The target is carbon monoxide dehydrogenase subunit G from a Chloroflexota bacterium, or possibly one domain of it. The site combines a helical stretch rich in arginines and nonpolar residues with neighboring loops and part of a strand.

Target sequence: MWGWVVRIHGEHRFELPRSVVWTHLQSPASLRQAIPGCTAFDEVAPGTWELAADVGIGPVRGAFTGRVELKDREPESRYTLVASAQGRPGGGTGEAAIELTDDGGGTRLRYEADVTVRGAVARVGSRLLAASARTMARQFFDAIERSASEATERGAVR

The starting design is a 65-residue minibinder: PLELEARKEALFLALAKAYFRAKGISEDDDDEDEAERAFREFIRLFNRWWARNSGGEDDSFPFPQ

Predicted starting complex, target first:
Amino acid sequence: MWGWVVRIHGEHRFELPRSVVWTHLQSPASLRQAIPGCTAFDEVAPGTWELAADVGIGPVRGAFTGRVELKDREPESRYTLVASAQGRPGGGTGEAAIELTDDGGGTRLRYEADVTVRGAVARVGSRLLAASARTMARQFFDAIERSASEATERGAVR
Amino acid sequence: PLELEARKEALFLALAKAYFRAKGISEDDDDEDEAERAFREFIRLFNRWWARNSGGEDDSFPFPQ
Repeated sequence: MWGWVVRIHGEHRFELPRSVVWTHLQSPASLRQAIPGCTAFDEVAPGTWELAADVGIGPVRGAFTGRVELKDREPESRYTLVASAQGRPGGGTGEAAIELTDDGGGTRLRYEADVTVRGAVARVGSRLLAASARTMARQFFDAIERSASEATERGAVR
Repeated sequence: PLELEARKEALFLALAKAYFRAKGISEDDDDEDEAERAFREFIRLFNRWWARNSGGEDDSFPFPQ
């Protein structure tokens, strides 16, 4: 069984300043909250976490363990996310380049990612995998924005 | 409950693949935005359909034309 290499691109616009978006994208608390079903999120090195989550799209959920590393950080501007995950339906690895720019008082996030997918999950095909990945990214960024907006309204940040 | 969830997941995946085929979305199609919109629409339709049929008898899924 071959794996797939899936290249995806996307954008997300936040109704928040770039500094706020940056802070929450780097915050372990915000990251943990943005991963539905996250049951563990432990720092194992600076900027590197091991995690466990019951991740889903629509009604389909799977238990995964994984690792996330944030590196090449240019504050409020760009960083690289490196991740791996393994679970019952399969696993994968990925690397994403993420950029933030100002957009009329808000923030535009652009991402470009290469993802390698292995195991039974790869059988759904690259188009459905890419569509699923983009949907999950949208859900993730929506959750980050919700957390950041709530923190801003309470006057609690950082 | 586990058996019902396993059947729901299997049905979701099978119907997702059939939905993409019915929409004409193939491995050769380069329109990533179309595929994502179609998948998000499918999730919405599946959830509505499942809610109507989780304890019911109607099993016809509303595929696109």

All structures and outcomes here are computed predictions, and none has been confirmed by experiment. Each candidate is compared with the parent, the best design up to that point, and substitutions are always made in the binder.

The first candidate carries K17M, in the binder's first helix, where the lysine rests against target L128. The calculation favors it, and it becomes the parent. M17 packs on target V124, while elsewhere binder E9 gains a salt bridge to target R88. An uncharged, flexible side chain probably suits this nonpolar patch better than lysine does.

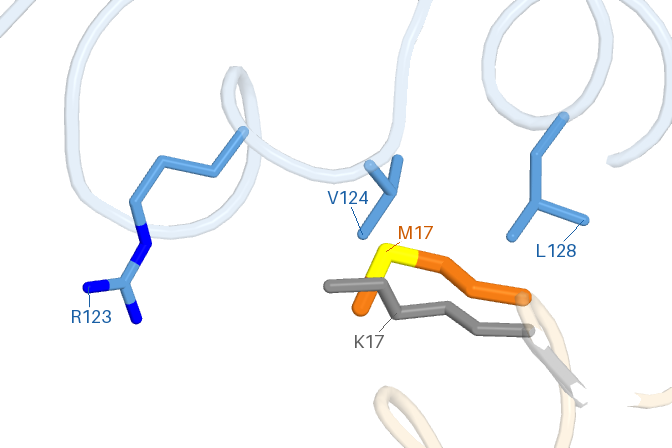
K17M beside target R123, V124 and L128, with the old side chain in gray, the new one in orange and target residues in blue. Only one of the repeated predictions is pictured each time, with dashes for its possible hydrogen bonds; the text counts only contacts that most of the models share.

In the second helix, A35L enlarges an alanine that only grazes target R127 and A131. This substitution is disfavored, and the parent stays. The candidate has no reliable predicted placement, so there are no contacts to explain the result.

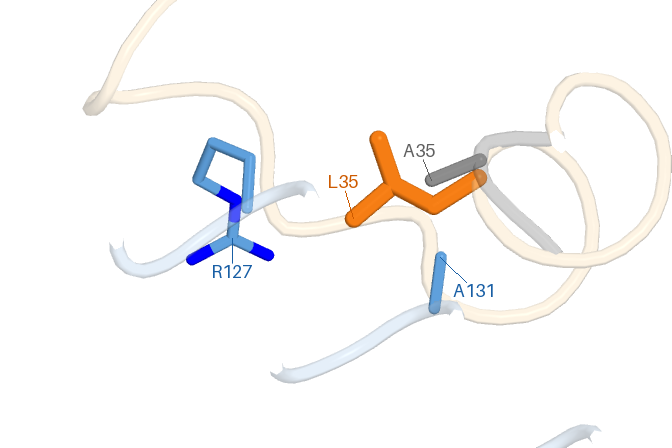
A35L with target R127 and A131.

E9N replaces a first-helix glutamate that touches target V60 and forms the salt bridge with target R88. The calculation is indifferent, and the substitution is not kept. N9 still touches V60 but gives up the bridge, which suggests that this charge pair contributes little.

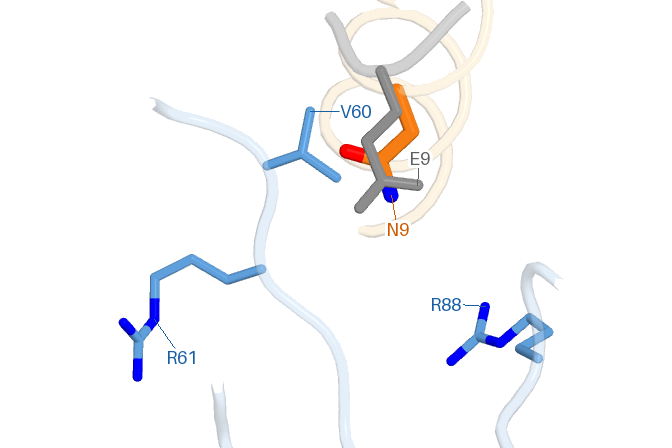
E9N with target V60, R61 and R88.

Next door, K8F puts an aromatic ring in place of a lysine lying against target P59. The calculation disfavors the candidate, so K8 remains. Although rings often stack well on proline, no dependable binding geometry emerges, and the cause is unclear.

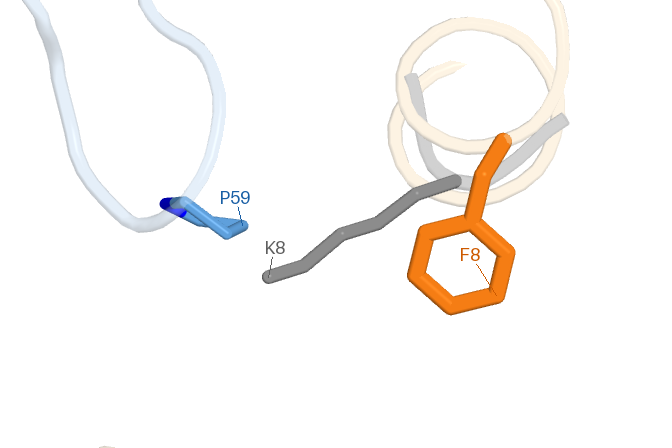
K8F near target P59, with the variant laid onto the parent's pose.

R40K shortens a second-helix side chain that packs against target R138 despite their shared positive charge. It is disfavored and set aside. The complex cannot be modelled with confidence. Lysine keeps the like charge but lacks arginine's flat guanidinium group, which may be what makes such close packing tolerable.

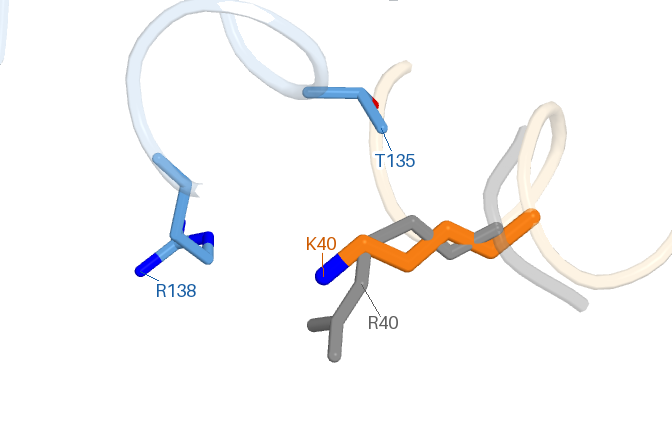
R40K with target T135 and R138.

Binder F20, in the first helix, lies across target R127, L128 and A131, and the next candidate carries F20L. The calculation favors the parent over it. The variant's position on the target is uncertain. Leucine is also nonpolar, but it may be too small to cover what the ring covers.

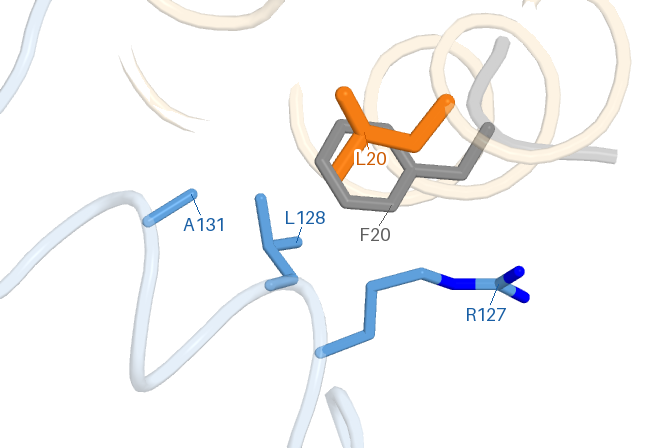
F20L with target R127, L128 and A131.

F39N changes a second-helix phenylalanine that reaches target I57, L128, A131, S132 and T135. It is strongly disfavored and goes no further. No convincing arrangement of the two proteins is found. A small polar amide probably cannot replace a large ring at the center of a mostly nonpolar surface.

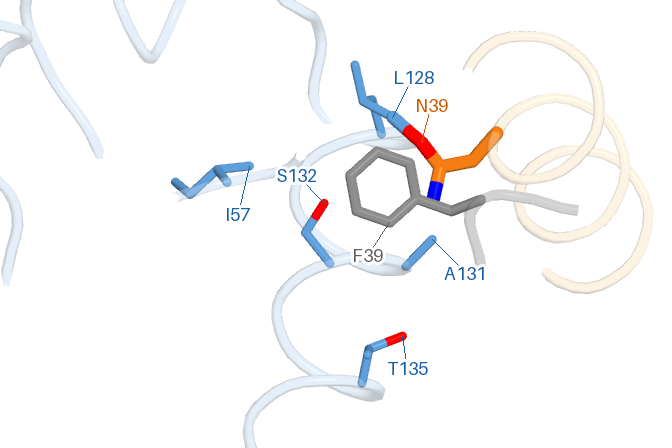
F39N with target I57, L128, A131, S132 and T135.

One candidate combines K8M, I25W and D30W. K8 touches target P59, while I25 and D30, in the loop between the binder's helices, only brush target R127. The calculation strongly disfavors the set, and all three are dropped. The docking is uncertain. Two tryptophans might crowd the loop, but no single substitution can be blamed.

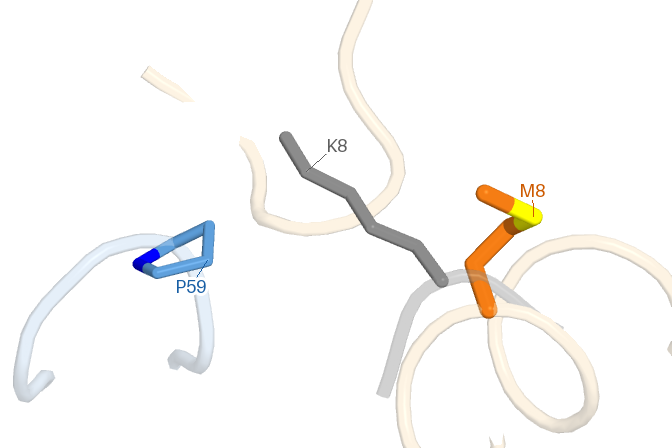
K8M near target P59, with the variant laid onto the parent's pose.

E32L, early in the second helix, replaces a glutamate that hydrogen-bonds to target H9 and forms a salt bridge with target R134. This candidate is favored and becomes the parent. L32 packs on target I8 and H9, and binder E27 settles against target G125 and S126, although binder D31 loses a backbone hydrogen bond to target R127. Nonpolar packing on the strand appears to be worth more than the polar links it replaces, which must compete with water.

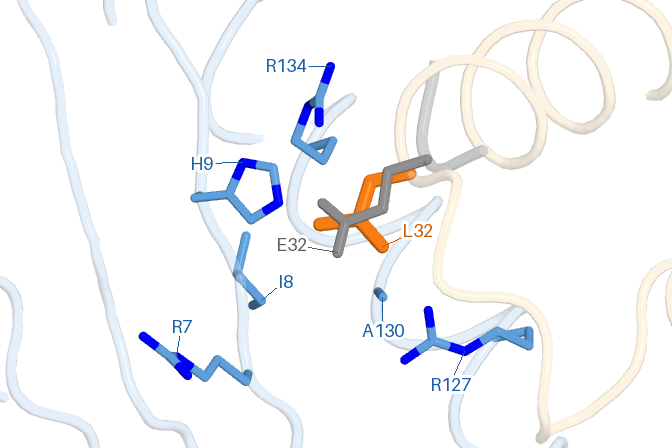
E32L with target R7, I8, H9, R127, A130 and R134.

A35L is now tried in the parent containing L32, where the alanine still makes only glancing contact with target R127 and A131. Here the calculation favors it, and it is carried forward. L35 packs on both residues, L32 reaches target R134, and binder E27 trades hydrogen bonds with target S126 for a backbone bond to target R127. The two leucines lie one helical turn apart and may form a shared nonpolar surface. Since E32L is the only difference between the two parents, the value of L35 evidently depends on this neighbor.

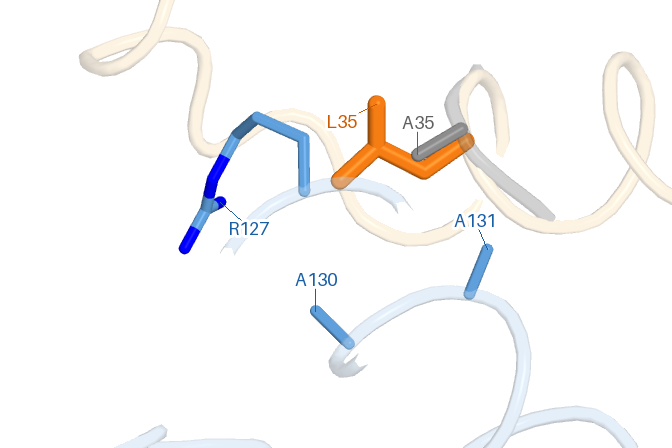
A35L with target R127, A130 and A131.

In the binder's loop, I25E puts a negative charge where isoleucine now packs on target R127. The candidate is strongly disfavored, and I25 is retained. E25 makes no lasting contact, the binder shifts, and its E27 and D29 lose their backbone hydrogen bonds to R127. The isoleucine may help position the loop, a job that an opposite charge near the arginine does not take over.

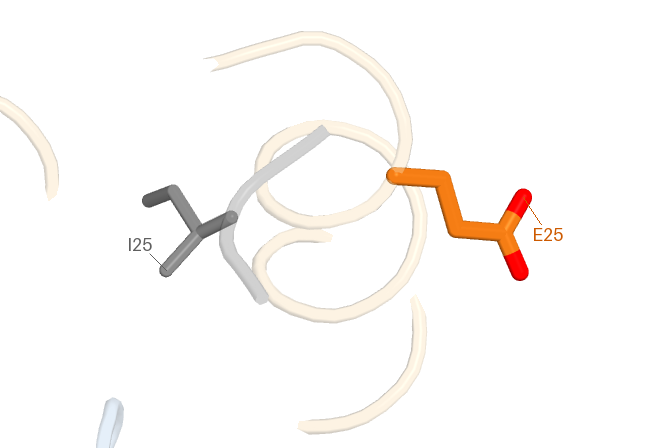
I25E, with the parent laid onto the new pose and no target residue close enough to be drawn.

The next candidate joins K8H, E9N and R48E. K8 touches target P59, E9 touches target P59 and V60, and R48, in the second helix, has no regular contact with the target. Favored by the calculation, this design becomes the parent with all three substitutions. H8 and N9 both pack on target R61 and hydrogen-bond to it, N9 through the target's backbone. Binder E5 gains contacts with target R61 and G62 and a salt bridge to target R88, while E48 stays clear of the interface. This polar network plausibly explains the gain, but the credit cannot be divided, and E9N alone made no difference in an earlier parent.

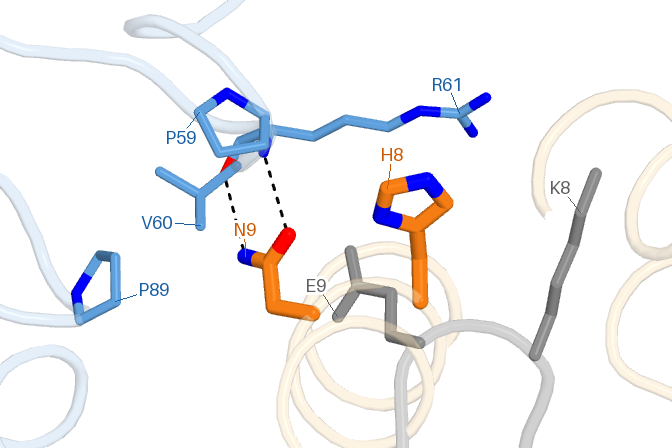
E9N and K8H with target P59, V60, R61 and P89.

E36G removes a second-helix side chain that packs on target R134 and T135 and forms salt bridges with target R134 and R138. The calculation strongly disfavors it, so E36 stays. The binder finds no well-defined position. Losing both bridges is a likely cause, and glycine may also loosen the helix.

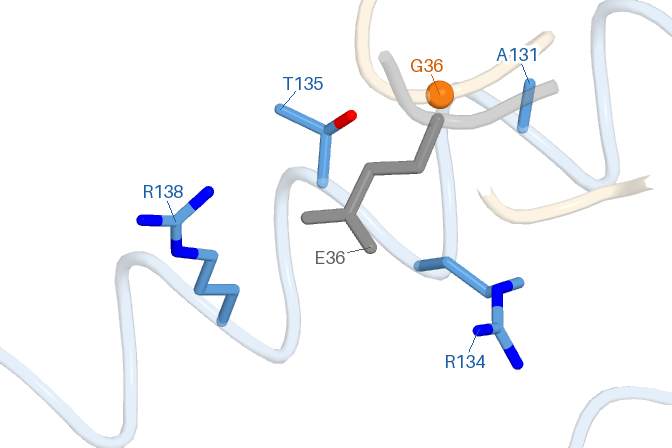
E36G with target A131, R134, T135 and R138.

With F20N, an amide replaces the ring that covers target R127, L128 and A131. This candidate is strongly disfavored and is discarded. Its modelled placement is unreliable, but asparagine is both smaller and more polar than phenylalanine and would probably leave the patch poorly covered.

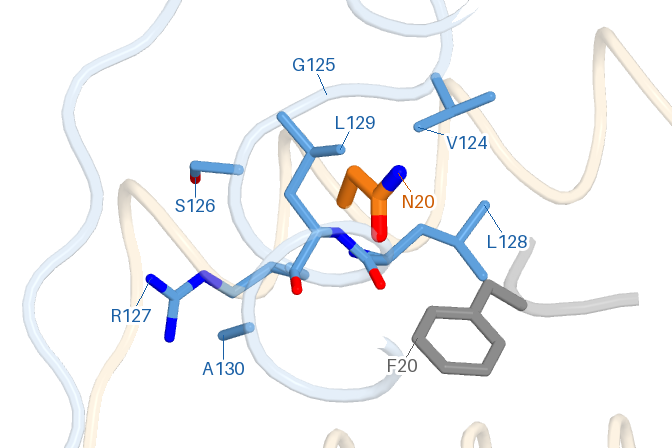
F20N near target residues V124 through A130, with the variant laid onto the parent's pose.

M17K restores the starting lysine where methionine now contacts target V124 and L128. The reversal is disfavored, and methionine is kept. K17 hydrogen-bonds to the backbone of target R123 and still touches L128, but it leaves V124, and binder L13 loses target V121. The new bond apparently does not repay the lost nonpolar packing.

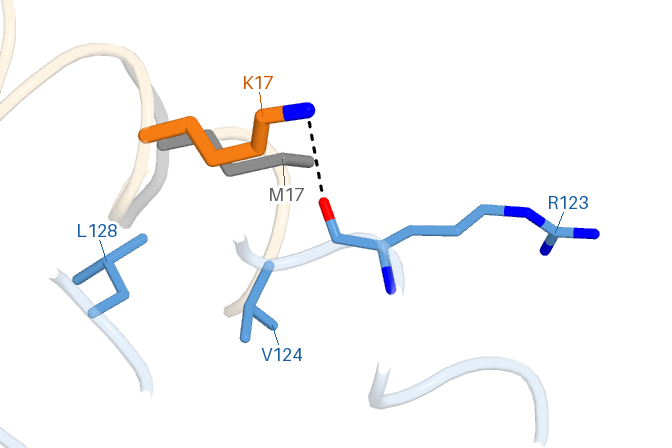
M17K with target R123, V124 and L128.

E27T shortens a loop residue that, in this parent, hydrogen-bonds to target S126. The calculation strongly disfavors the substitution, leaving the parent in place. T27 makes a backbone hydrogen bond to target R127 instead. Binder A16 loses target L128, and binder F20 loses target R127 and A131, so the loop change seems to disturb the first helix's packing.

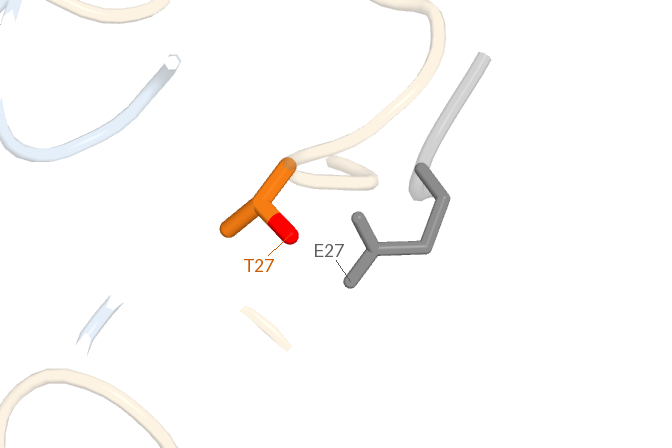
E27T, with the parent laid onto the new pose and no target residue close enough to be drawn.

F20V sets a short, branched side chain in place of the ring on target R127, L128 and A131. It is strongly disfavored and not adopted. V20 hardly reaches L128, binder A16 and M17 lose that residue, and binder I25 loses R127. Binder L32 and L35 pick up contacts, but these apparently cannot make up for the loosened first helix.

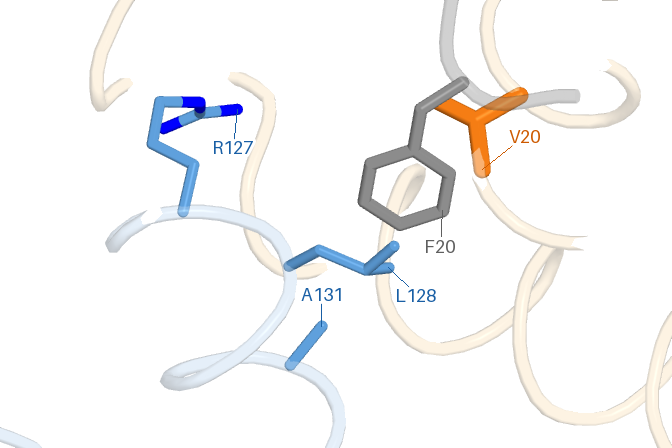
F20V with target R127, L128 and A131.

F39L alters the phenylalanine that now spans target P59, L128, A131, S132 and T135. The calculation strongly disfavors this candidate, and F39 remains. Leucine keeps L128, A131 and S132 but misses P59 and T135. The binder moves, and its L13, A16 and M17 each lose a contact. Together with F39N, this suggests that the position needs the ring's reach as well as its nonpolar character.

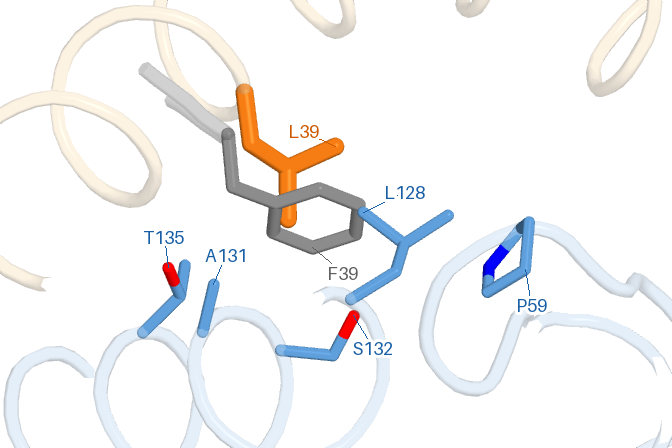
F39L with target P59, L128, A131, S132 and T135.

F20K places a long, positively charged side chain where phenylalanine meets target R127, L128 and A131. The candidate is strongly disfavored, and the parent stands. No trustworthy complex is predicted. Lysine lacks the ring's broad surface, and its charge may also be repelled by R127.

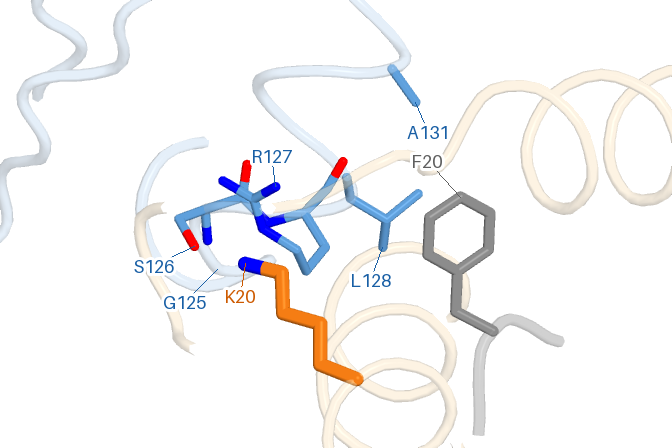
F20K near target G125, S126, R127, L128 and A131, with the variant laid onto the parent's pose.

The best design overall carries K8H, E9N, M17 in place of the starting lysine, E32L, A35L and R48E. The calculation strongly favors it over the starting design and models its interface with confidence.

Final sequence: PLELEARHNALFLALAMAYFRAKGISEDDDDLDELERAFREFIRLFNEWWARNSGGEDDSFPFPQ

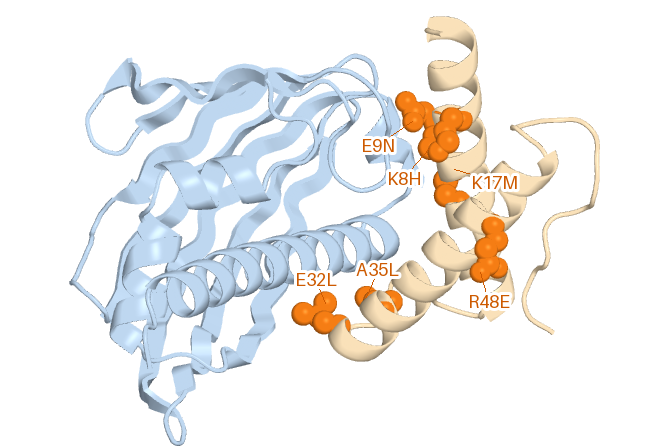
The whole final complex, with the target in pale blue, the binder in pale orange and side chains that differ from the start as orange spheres.

For this target, the predictions favor a nonpolar core built on two large aromatic side chains, binder F20 and F39, which meet target L128 and A131. Methionine at binder position 17 extends the core to target V124. Leucine at position 32 reaches target I8 and H9, and leucine at position 35 is favored only once L32 is present.

Around that core, the predictions favor keeping binder E36 between target R134 and R138, with arginine at position 40, and keeping I25 and E27 in the loop beside target R127 and S126. Binder H8 and N9 offer hydrogen bonds to target R61, though they are favored only as a set with E48. The changes to avoid are smaller or polar side chains at positions 20 and 39, lysine at 17 or 40, phenylalanine at 8, glutamate at 25, threonine at 27 and glycine at 36. Although the site is rich in arginine, a nearby negative charge is not always an advantage, and at positions 25 and 32 the calculation prefers a nonpolar side chain.